# A nanobody against the helical face of a DUF2007 protein

The target was a DUF2007 domain-containing protein from Rhodobacterales, and the sequence used may represent a single domain of it. The site was a largely hydrophobic helical face, bordered by a second helix, short loops and neighbouring strands. All structures and binding outcomes described here came from computation, and none was measured.

Target sequence: MKELLRTTDPTVIAFATVLLEGEGITAFAMDVHMSILDGSLGILPQRLMVADRDLFMARAILNDNGVEVLA

Starting nanobody, 122 residues: QVQLQESGGGLVQAGGSLRLSCAVSGSISSIIANGWYRQAPGKQREFVASILSSGIEVYRDSVKGRFTISRDNAKNTVYLQMNSLKPEDTAVYYCNAIRNVSPGSYRFPNYWGQGTQVTVSS

Structure prediction before any mutation:
Amino acid sequence: MKELLRTTDPTVIAFATVLLEGEGITAFAMDVHMSILDGSLGILPQRLMVADRDLFMARAILNDNGVEVLA
Amino acid sequence: QVQLQESGGGLVQAGGSLRLSCAVSGSISSIIANGWYRQAPGKQREFVASILSSGIEVYRDSVKGRFTISRDNAKNTVYLQMNSLKPEDTAVYYCNAIRNVSPGSYRFPNYWGQGTQVTVSS
């Protein structure tokens, strides 16, 4: 699994997930829990993960639709 | 759960404008994105534009600068203003909504309207 994008905006995660699914790419949203352990209380980002074989095409889809600018 | 009804499609000459409307009803409080997709004959459905509940607007590169998405929360209606229309914009346009029904579920149900035809003549 490879990280496709990371953002603190859960609406971006949900939108990108559905966009990719419409193109036949499965994406997985995951919370980033380990950043809490450093003692910093910031907004925790979420990660969107894809299979290694899908990474190149998933990036191209997001670029064609302006999503990388949002992250 | 979420009902979507498109309107405003029709026939227009190249260079013209149309405004599509999508009335949204049902379980609207959990909606995190409203948008538009389109499907031309013999092609796959493609993304056009979306407005996220965070206020972010997302556009397919080929429509950016020509199309504007907006939402009227008082009317629960999403609009797509389409300017400088081209014959390649000819398609059935579908309104779409995405919900986040349960934080931590990692499932985002999405809903579709029936579609409205847009035809752009040269």

Numbering runs sequentially along each chain, without an antibody scheme.

In the starting model, the target's Phe15 was surrounded by the binder's Phe47, Ser50, Leu52, Val58 and Ile98. The binder's Ser54 hydrogen-bonded to the target's Asp9 and Thr11, while Ile32, Phe108 and Asn110 of the binder lay along the same helix. Further out, the binder's Tyr106 reached the target's Asp31, and its Asp61 made a backbone hydrogen bond with the target's Asp64, despite their like charges.

## The flanks of the helical face

The first mutant changed tyrosine 59 to lysine in CDR2, and predicted affinity stayed about the same. Both side chains only grazed the target's Asp64, Asn65 and Gly66. Lysine might have paired with that aspartate, but no salt bridge appeared, and the starting design remained the running best.

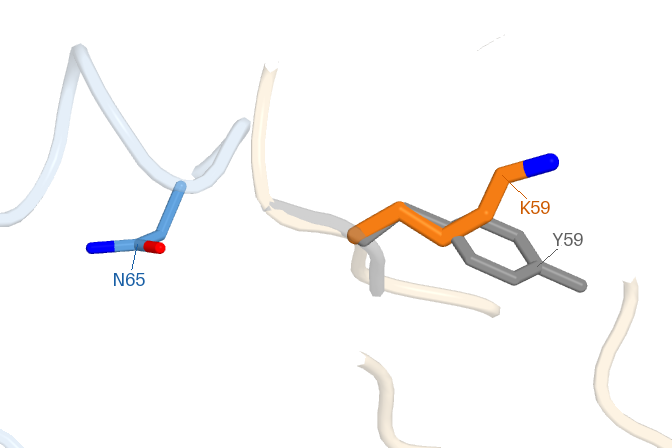
Tyrosine 59 to lysine beside the target's Asn65, with the old side chain gray, the new one orange and target residues blue. Throughout, dashed lines are the polar contacts of just the one model drawn; the text follows the consensus of the predictions, so the two can differ.

Changing phenylalanine 108 to glycine in CDR3 was expected to hurt. The ring had rested on the target's Ala14 and Thr17, and without it the nanobody could not be placed reliably. Glycine probably left that part of the helix uncovered and may also have loosened the loop.

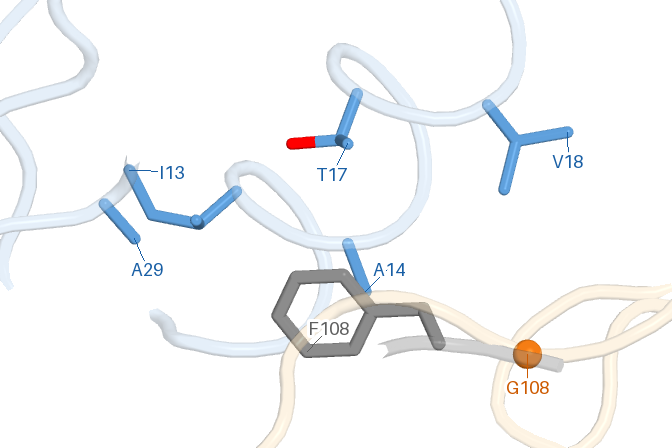
Phenylalanine 108 to glycine, with the target's Ile13, Ala14, Thr17, Val18 and Ala29.

A mutant combining isoleucine 56 to threonine with asparagine 110 to tyrosine was expected to be a much weaker binder. Ile56 had only brushed the target's Asp9 and Val12, while Asn110 had sat against its Val18. No dependable binding mode emerged. A bulky ring may have crowded the helix, but the edits could not be judged separately.

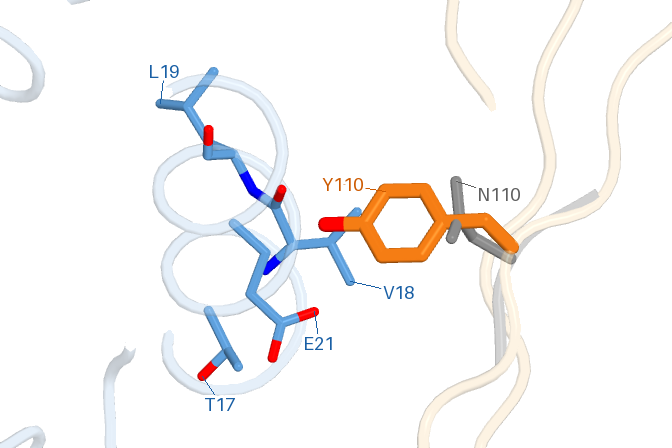
Asparagine 110 to tyrosine near the target's Thr17, Val18, Leu19 and Glu21, with the mutant laid onto the earlier design's pose.

## CDR2 and its neighbours around the target's Phe15

With serine 50 to methionine and serine 54 to tyrosine together, predicted affinity decreased sharply. Ser50 had lain against the target's Phe15, and Ser54 had supplied hydrogen bonds to its Asp9 and Thr11. The mutant's placement was uncertain. Both edits put large side chains where small ones had fitted, so crowding, lost hydrogen bonds or both could have been responsible.

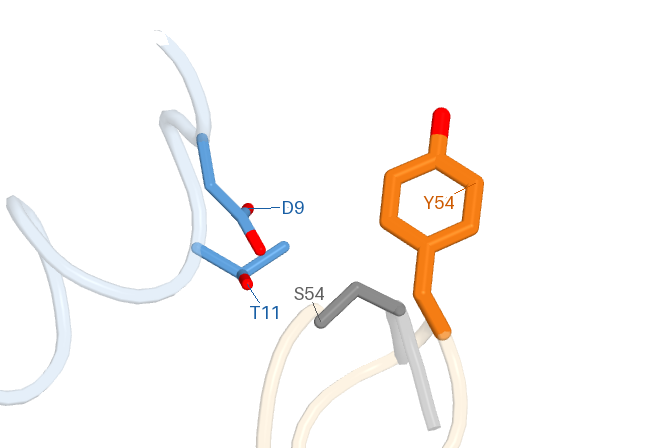
Serine 54 to tyrosine by the target's Asp9 and Thr11, with the mutant superimposed on the earlier design's pose.

Changing valine 58 to phenylalanine increased predicted affinity. Valine had reached only the target's Phe15, whereas the ring kept that contact and extended to Val12, Gly66 and Val67. It apparently filled a nonpolar space between the helix and the loop that valine was too short to span. This mutant became the running best.

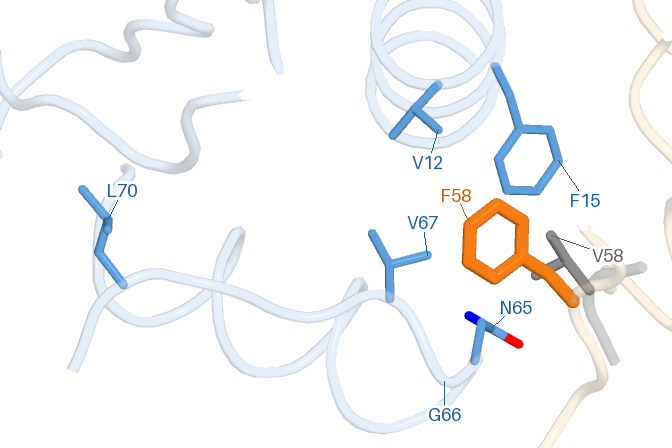
Valine 58 to phenylalanine among the target's Val12, Phe15, Asn65, Gly66, Val67 and Leu70.

Next came isoleucine 32 to tryptophan in CDR1 with isoleucine 56 to glutamate, a pair expected to hurt badly. Ile32 had covered the target's Thr11 and Ala14, and Ile56 had been at the fringe, near its Asp9 and Val12. The modelled complex was no longer trustworthy. The rigid indole may have been too broad, or glutamate may have been repelled by the target's Asp9.

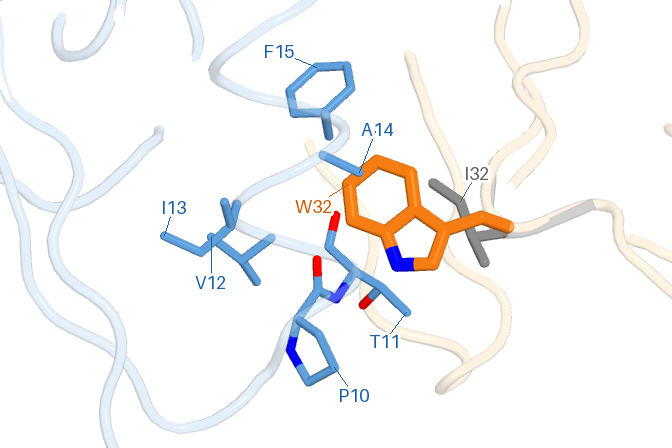
Isoleucine 32 to tryptophan against the target's Pro10 through Phe15, with the mutant placed on the earlier design's pose.

Serine 53 to leucine, paired with tyrosine 59 to serine, left predicted affinity essentially unchanged. Position 53 skimmed the target's Thr11 before and after, and position 59 stayed in marginal contact with its Asp64, Asn65 and Gly66. Neither side chain seemed to carry much of the interface, and neither edit was kept.

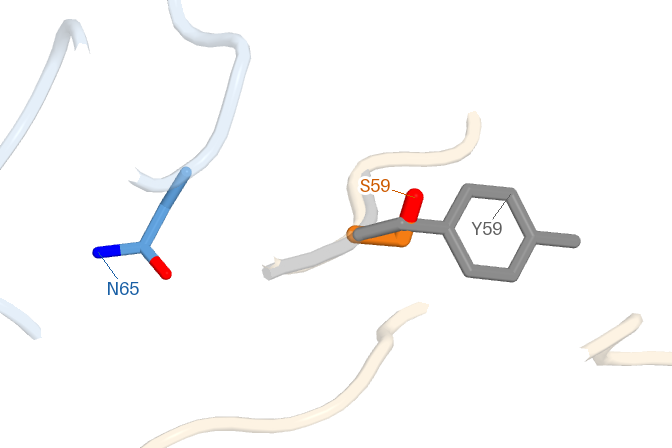
Tyrosine 59 to serine next to the target's Asn65.

Changing phenylalanine 58 to tryptophan gave what was expected to be a far weaker binder. Phenylalanine had fitted among the target's Val12, Phe15, Gly66 and Val67, but with tryptophan no convincing arrangement was found. As this was the only edit, it suggested a size limit: the space took a single ring but probably not a fused one.

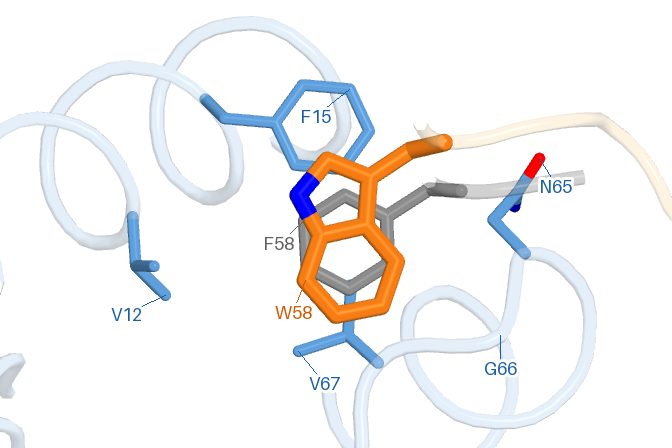
Phenylalanine 58 to tryptophan, with the target's Val12, Phe15, Asn65, Gly66 and Val67.

For phenylalanine 58 to leucine together with phenylalanine 108 to tyrosine, predicted affinity decreased steeply. Leucine held on to the target's Phe15 and Val67 but gave up Val12 and Gly66. Tyr108 kept the target's Ala14 and Thr17 and added Val18, while the binder's Tyr106 lost its hydrogen bond to the target's Asp31. Poorer filling at position 58 was a plausible cause, though it was not isolated. The running best still differed from the start only by Phe58.

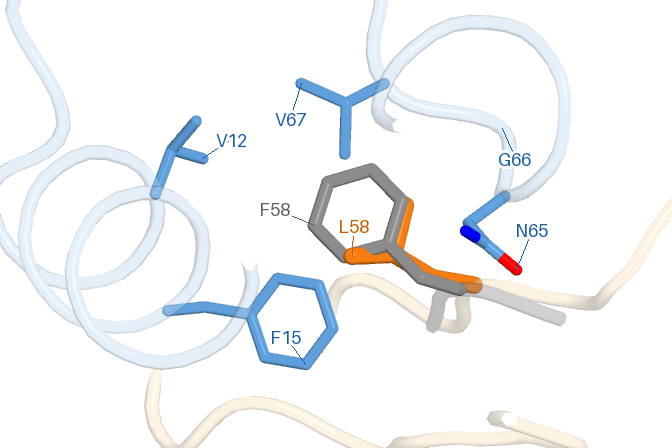
Phenylalanine 58 to leucine amid the target's Val12, Phe15, Asn65, Gly66 and Val67.

## CDR3 and the strand edge

Changing arginine 99 to glutamate was expected to make little difference. Neither residue made a lasting contact with the target, which probably explained why even a charge reversal was tolerated.

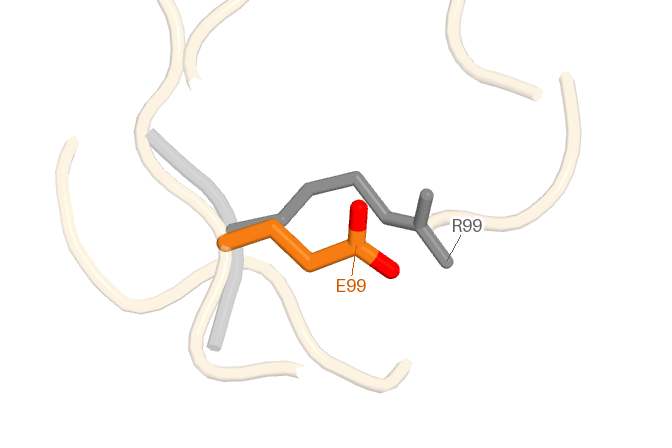
Arginine 99 to glutamate, with no target residue near enough to be drawn.

With tyrosine 106 to histidine, predicted affinity held roughly level. In the running best, the tyrosine lay against the target's Ala29 and Gln46 and hydrogen-bonded to its Asp31 and Gln46. The shorter histidine kept only the Ala29 contact. Those hydrogen bonds apparently added little, perhaps because water could satisfy the same groups.

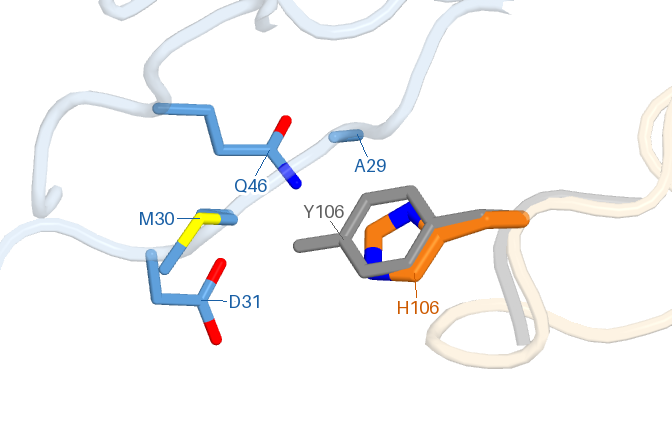
Tyrosine 106 to histidine by the target's Ala29, Met30, Asp31 and Gln46.

A mutant carrying tyrosine 106 to glutamate was expected to bind about as well as the running best. Glutamate made no persistent contact at all, abandoning the target's Ala29, Asp31 and Gln46. This strengthened the inference that the strand edge was dispensable. None of these CDR3 edits was carried forward.

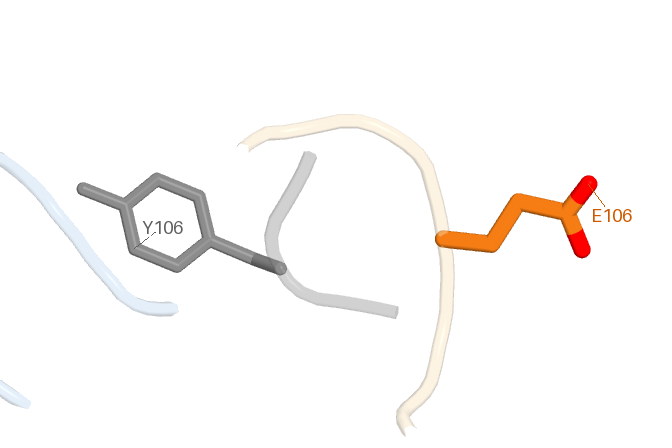
Tyrosine 106 to glutamate, with the old binder laid onto the new pose and no target residue close enough to draw.

## CDR1 and CDR3 along the helix

Changing isoleucine 32 to methionine was expected to help. Methionine retained the target's Thr11 and Ala14 and also reached Pro10, while the binder's Phe108 gained contact with the target's Ile13. A slender, flexible chain could probably follow the start of the helix in a way that branched isoleucine or bulky tryptophan could not. Met32 joined Phe58 in the running best.

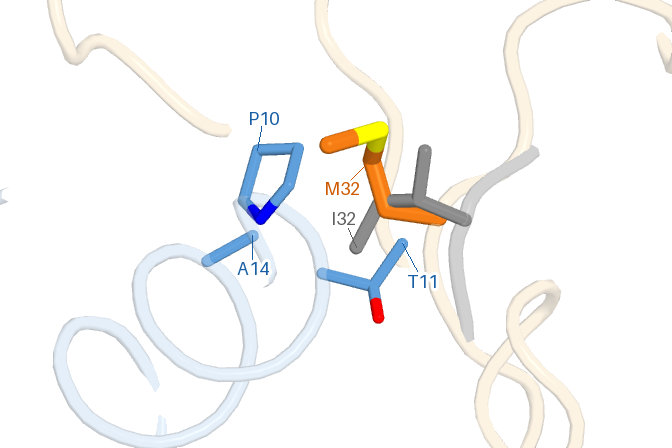
Isoleucine 32 to methionine against the target's Pro10, Thr11 and Ala14.

The mutant with asparagine 34 to threonine and phenylalanine 108 to tyrosine was expected to be a stronger binder. Position 34 had no stable contact with the target in either form, and Tyr108 kept the target's Ala14 and Thr17 while losing Ile13. The contacts did not explain the gain, and neither edit could be credited alone. Tyrosine was at least tolerated here, which cast more suspicion on leucine 58 in the earlier pairing. Both edits entered the running best.

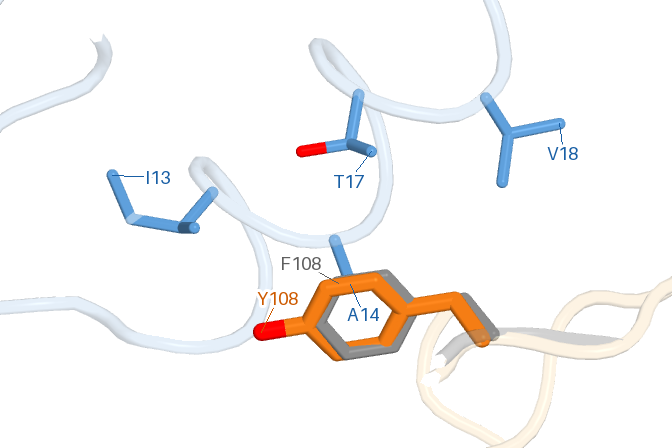
Phenylalanine 108 to tyrosine, with the target's Ile13, Ala14, Thr17 and Val18.

On changing asparagine 110 to proline, predicted affinity decreased. Asparagine had lain firmly against the target's Val18, which proline scarcely reached. The binder's Ile98 gained the target's Ala14, but Tyr108 lost it, Ser54 stopped packing against the target's Thr11, and Tyr106 lost its hydrogen bond to the target's Asp31. Such scattered changes suggested that proline's constrained backbone had shifted CDR3 and the way the nanobody sat.

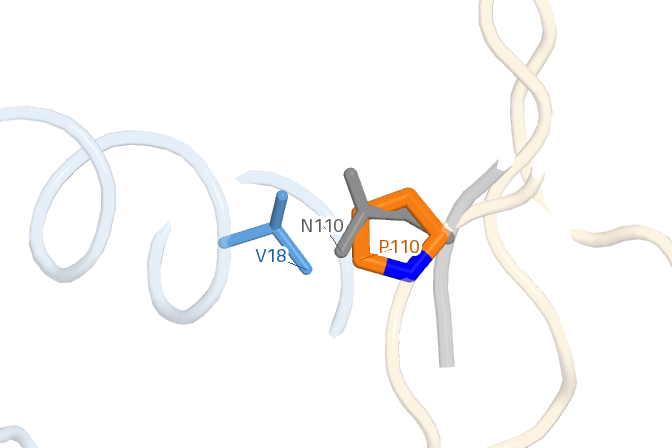
Asparagine 110 to proline beside the target's Val18.

Changing tyrosine 108 to arginine was expected to hurt severely. Arginine kept the target's Thr17, formed a salt bridge with its Glu21 and hydrogen-bonded to the backbone of its Ala27, but it left Ala14, and the nanobody adopted a different pose. The new polar contacts apparently could not replace a flat ring on the helix, a reading consistent with the glycine mutant.

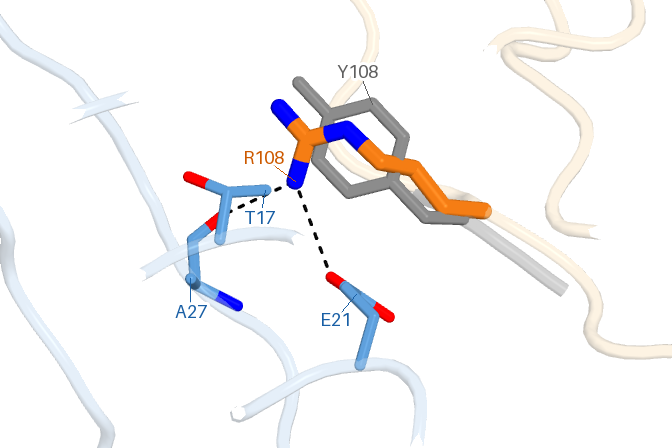
Tyrosine 108 to arginine with the target's Thr17, Glu21 and Ala27, the old binder laid onto the new pose.

## The assembled interface

The best design overall carried isoleucine 32 to methionine, asparagine 34 to threonine, valine 58 to phenylalanine and phenylalanine 108 to tyrosine. It was expected to be a far stronger binder than the starting nanobody, and its interface was modelled with confidence.

Final sequence: QVQLQESGGGLVQAGGSLRLSCAVSGSISSIMATGWYRQAPGKQREFVASILSSGIEFYRDSVKGRFTISRDNAKNTVYLQMNSLKPEDTAVYYCNAIRNVSPGSYRYPNYWGQGTQVTVSS

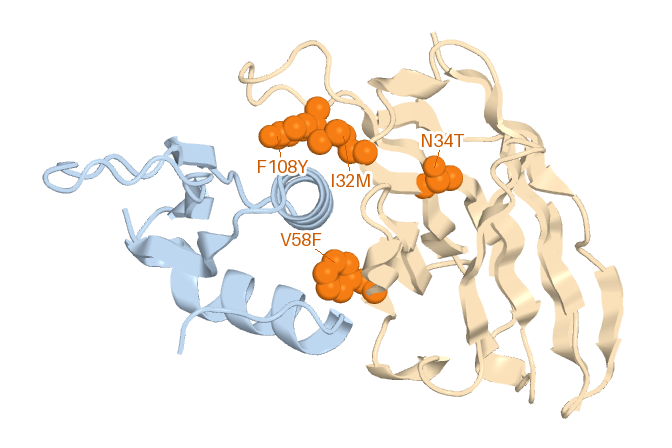
The whole final complex, with the target pale blue, the binder pale orange and the side chains that differ from the start as orange spheres.

## What this surface asks of a binder

The predictions favored close, mostly nonpolar coverage of the target's helix from Pro10 to Leu19. The preferred binder residues were phenylalanine at 58, bridging the target's Phe15, Gly66 and Val67; flexible methionine at 32, over its Pro10, Thr11 and Ala14; and an aromatic ring at 108, on its Ala14 and Thr17. Tyrosine at 108 came out ahead only in a mutant that also carried Thr34.

The predictions also favored keeping the binder's small Ser50 and hydrogen-bonding Ser54, though these were only changed together, and Asn110 against the target's Val18. The binder's Phe47, Leu52 and Ile98 completed the packing around the target's Phe15, and its Asp61 kept a backbone hydrogen bond, but none was tested. Binder positions 53, 59, 99 and 106 tolerated the substitutions tried without a predicted gain.

The edits to avoid, by these predictions, were tryptophan at 58, glycine or arginine at 108, and proline at 110. Tryptophan at 32, leucine at 58, tyrosine at 110 and polar residues at 56 were suspect, but appeared only in paired edits. Overall, the models favored side chains sized to fit the helical face over extra bulk or added charge.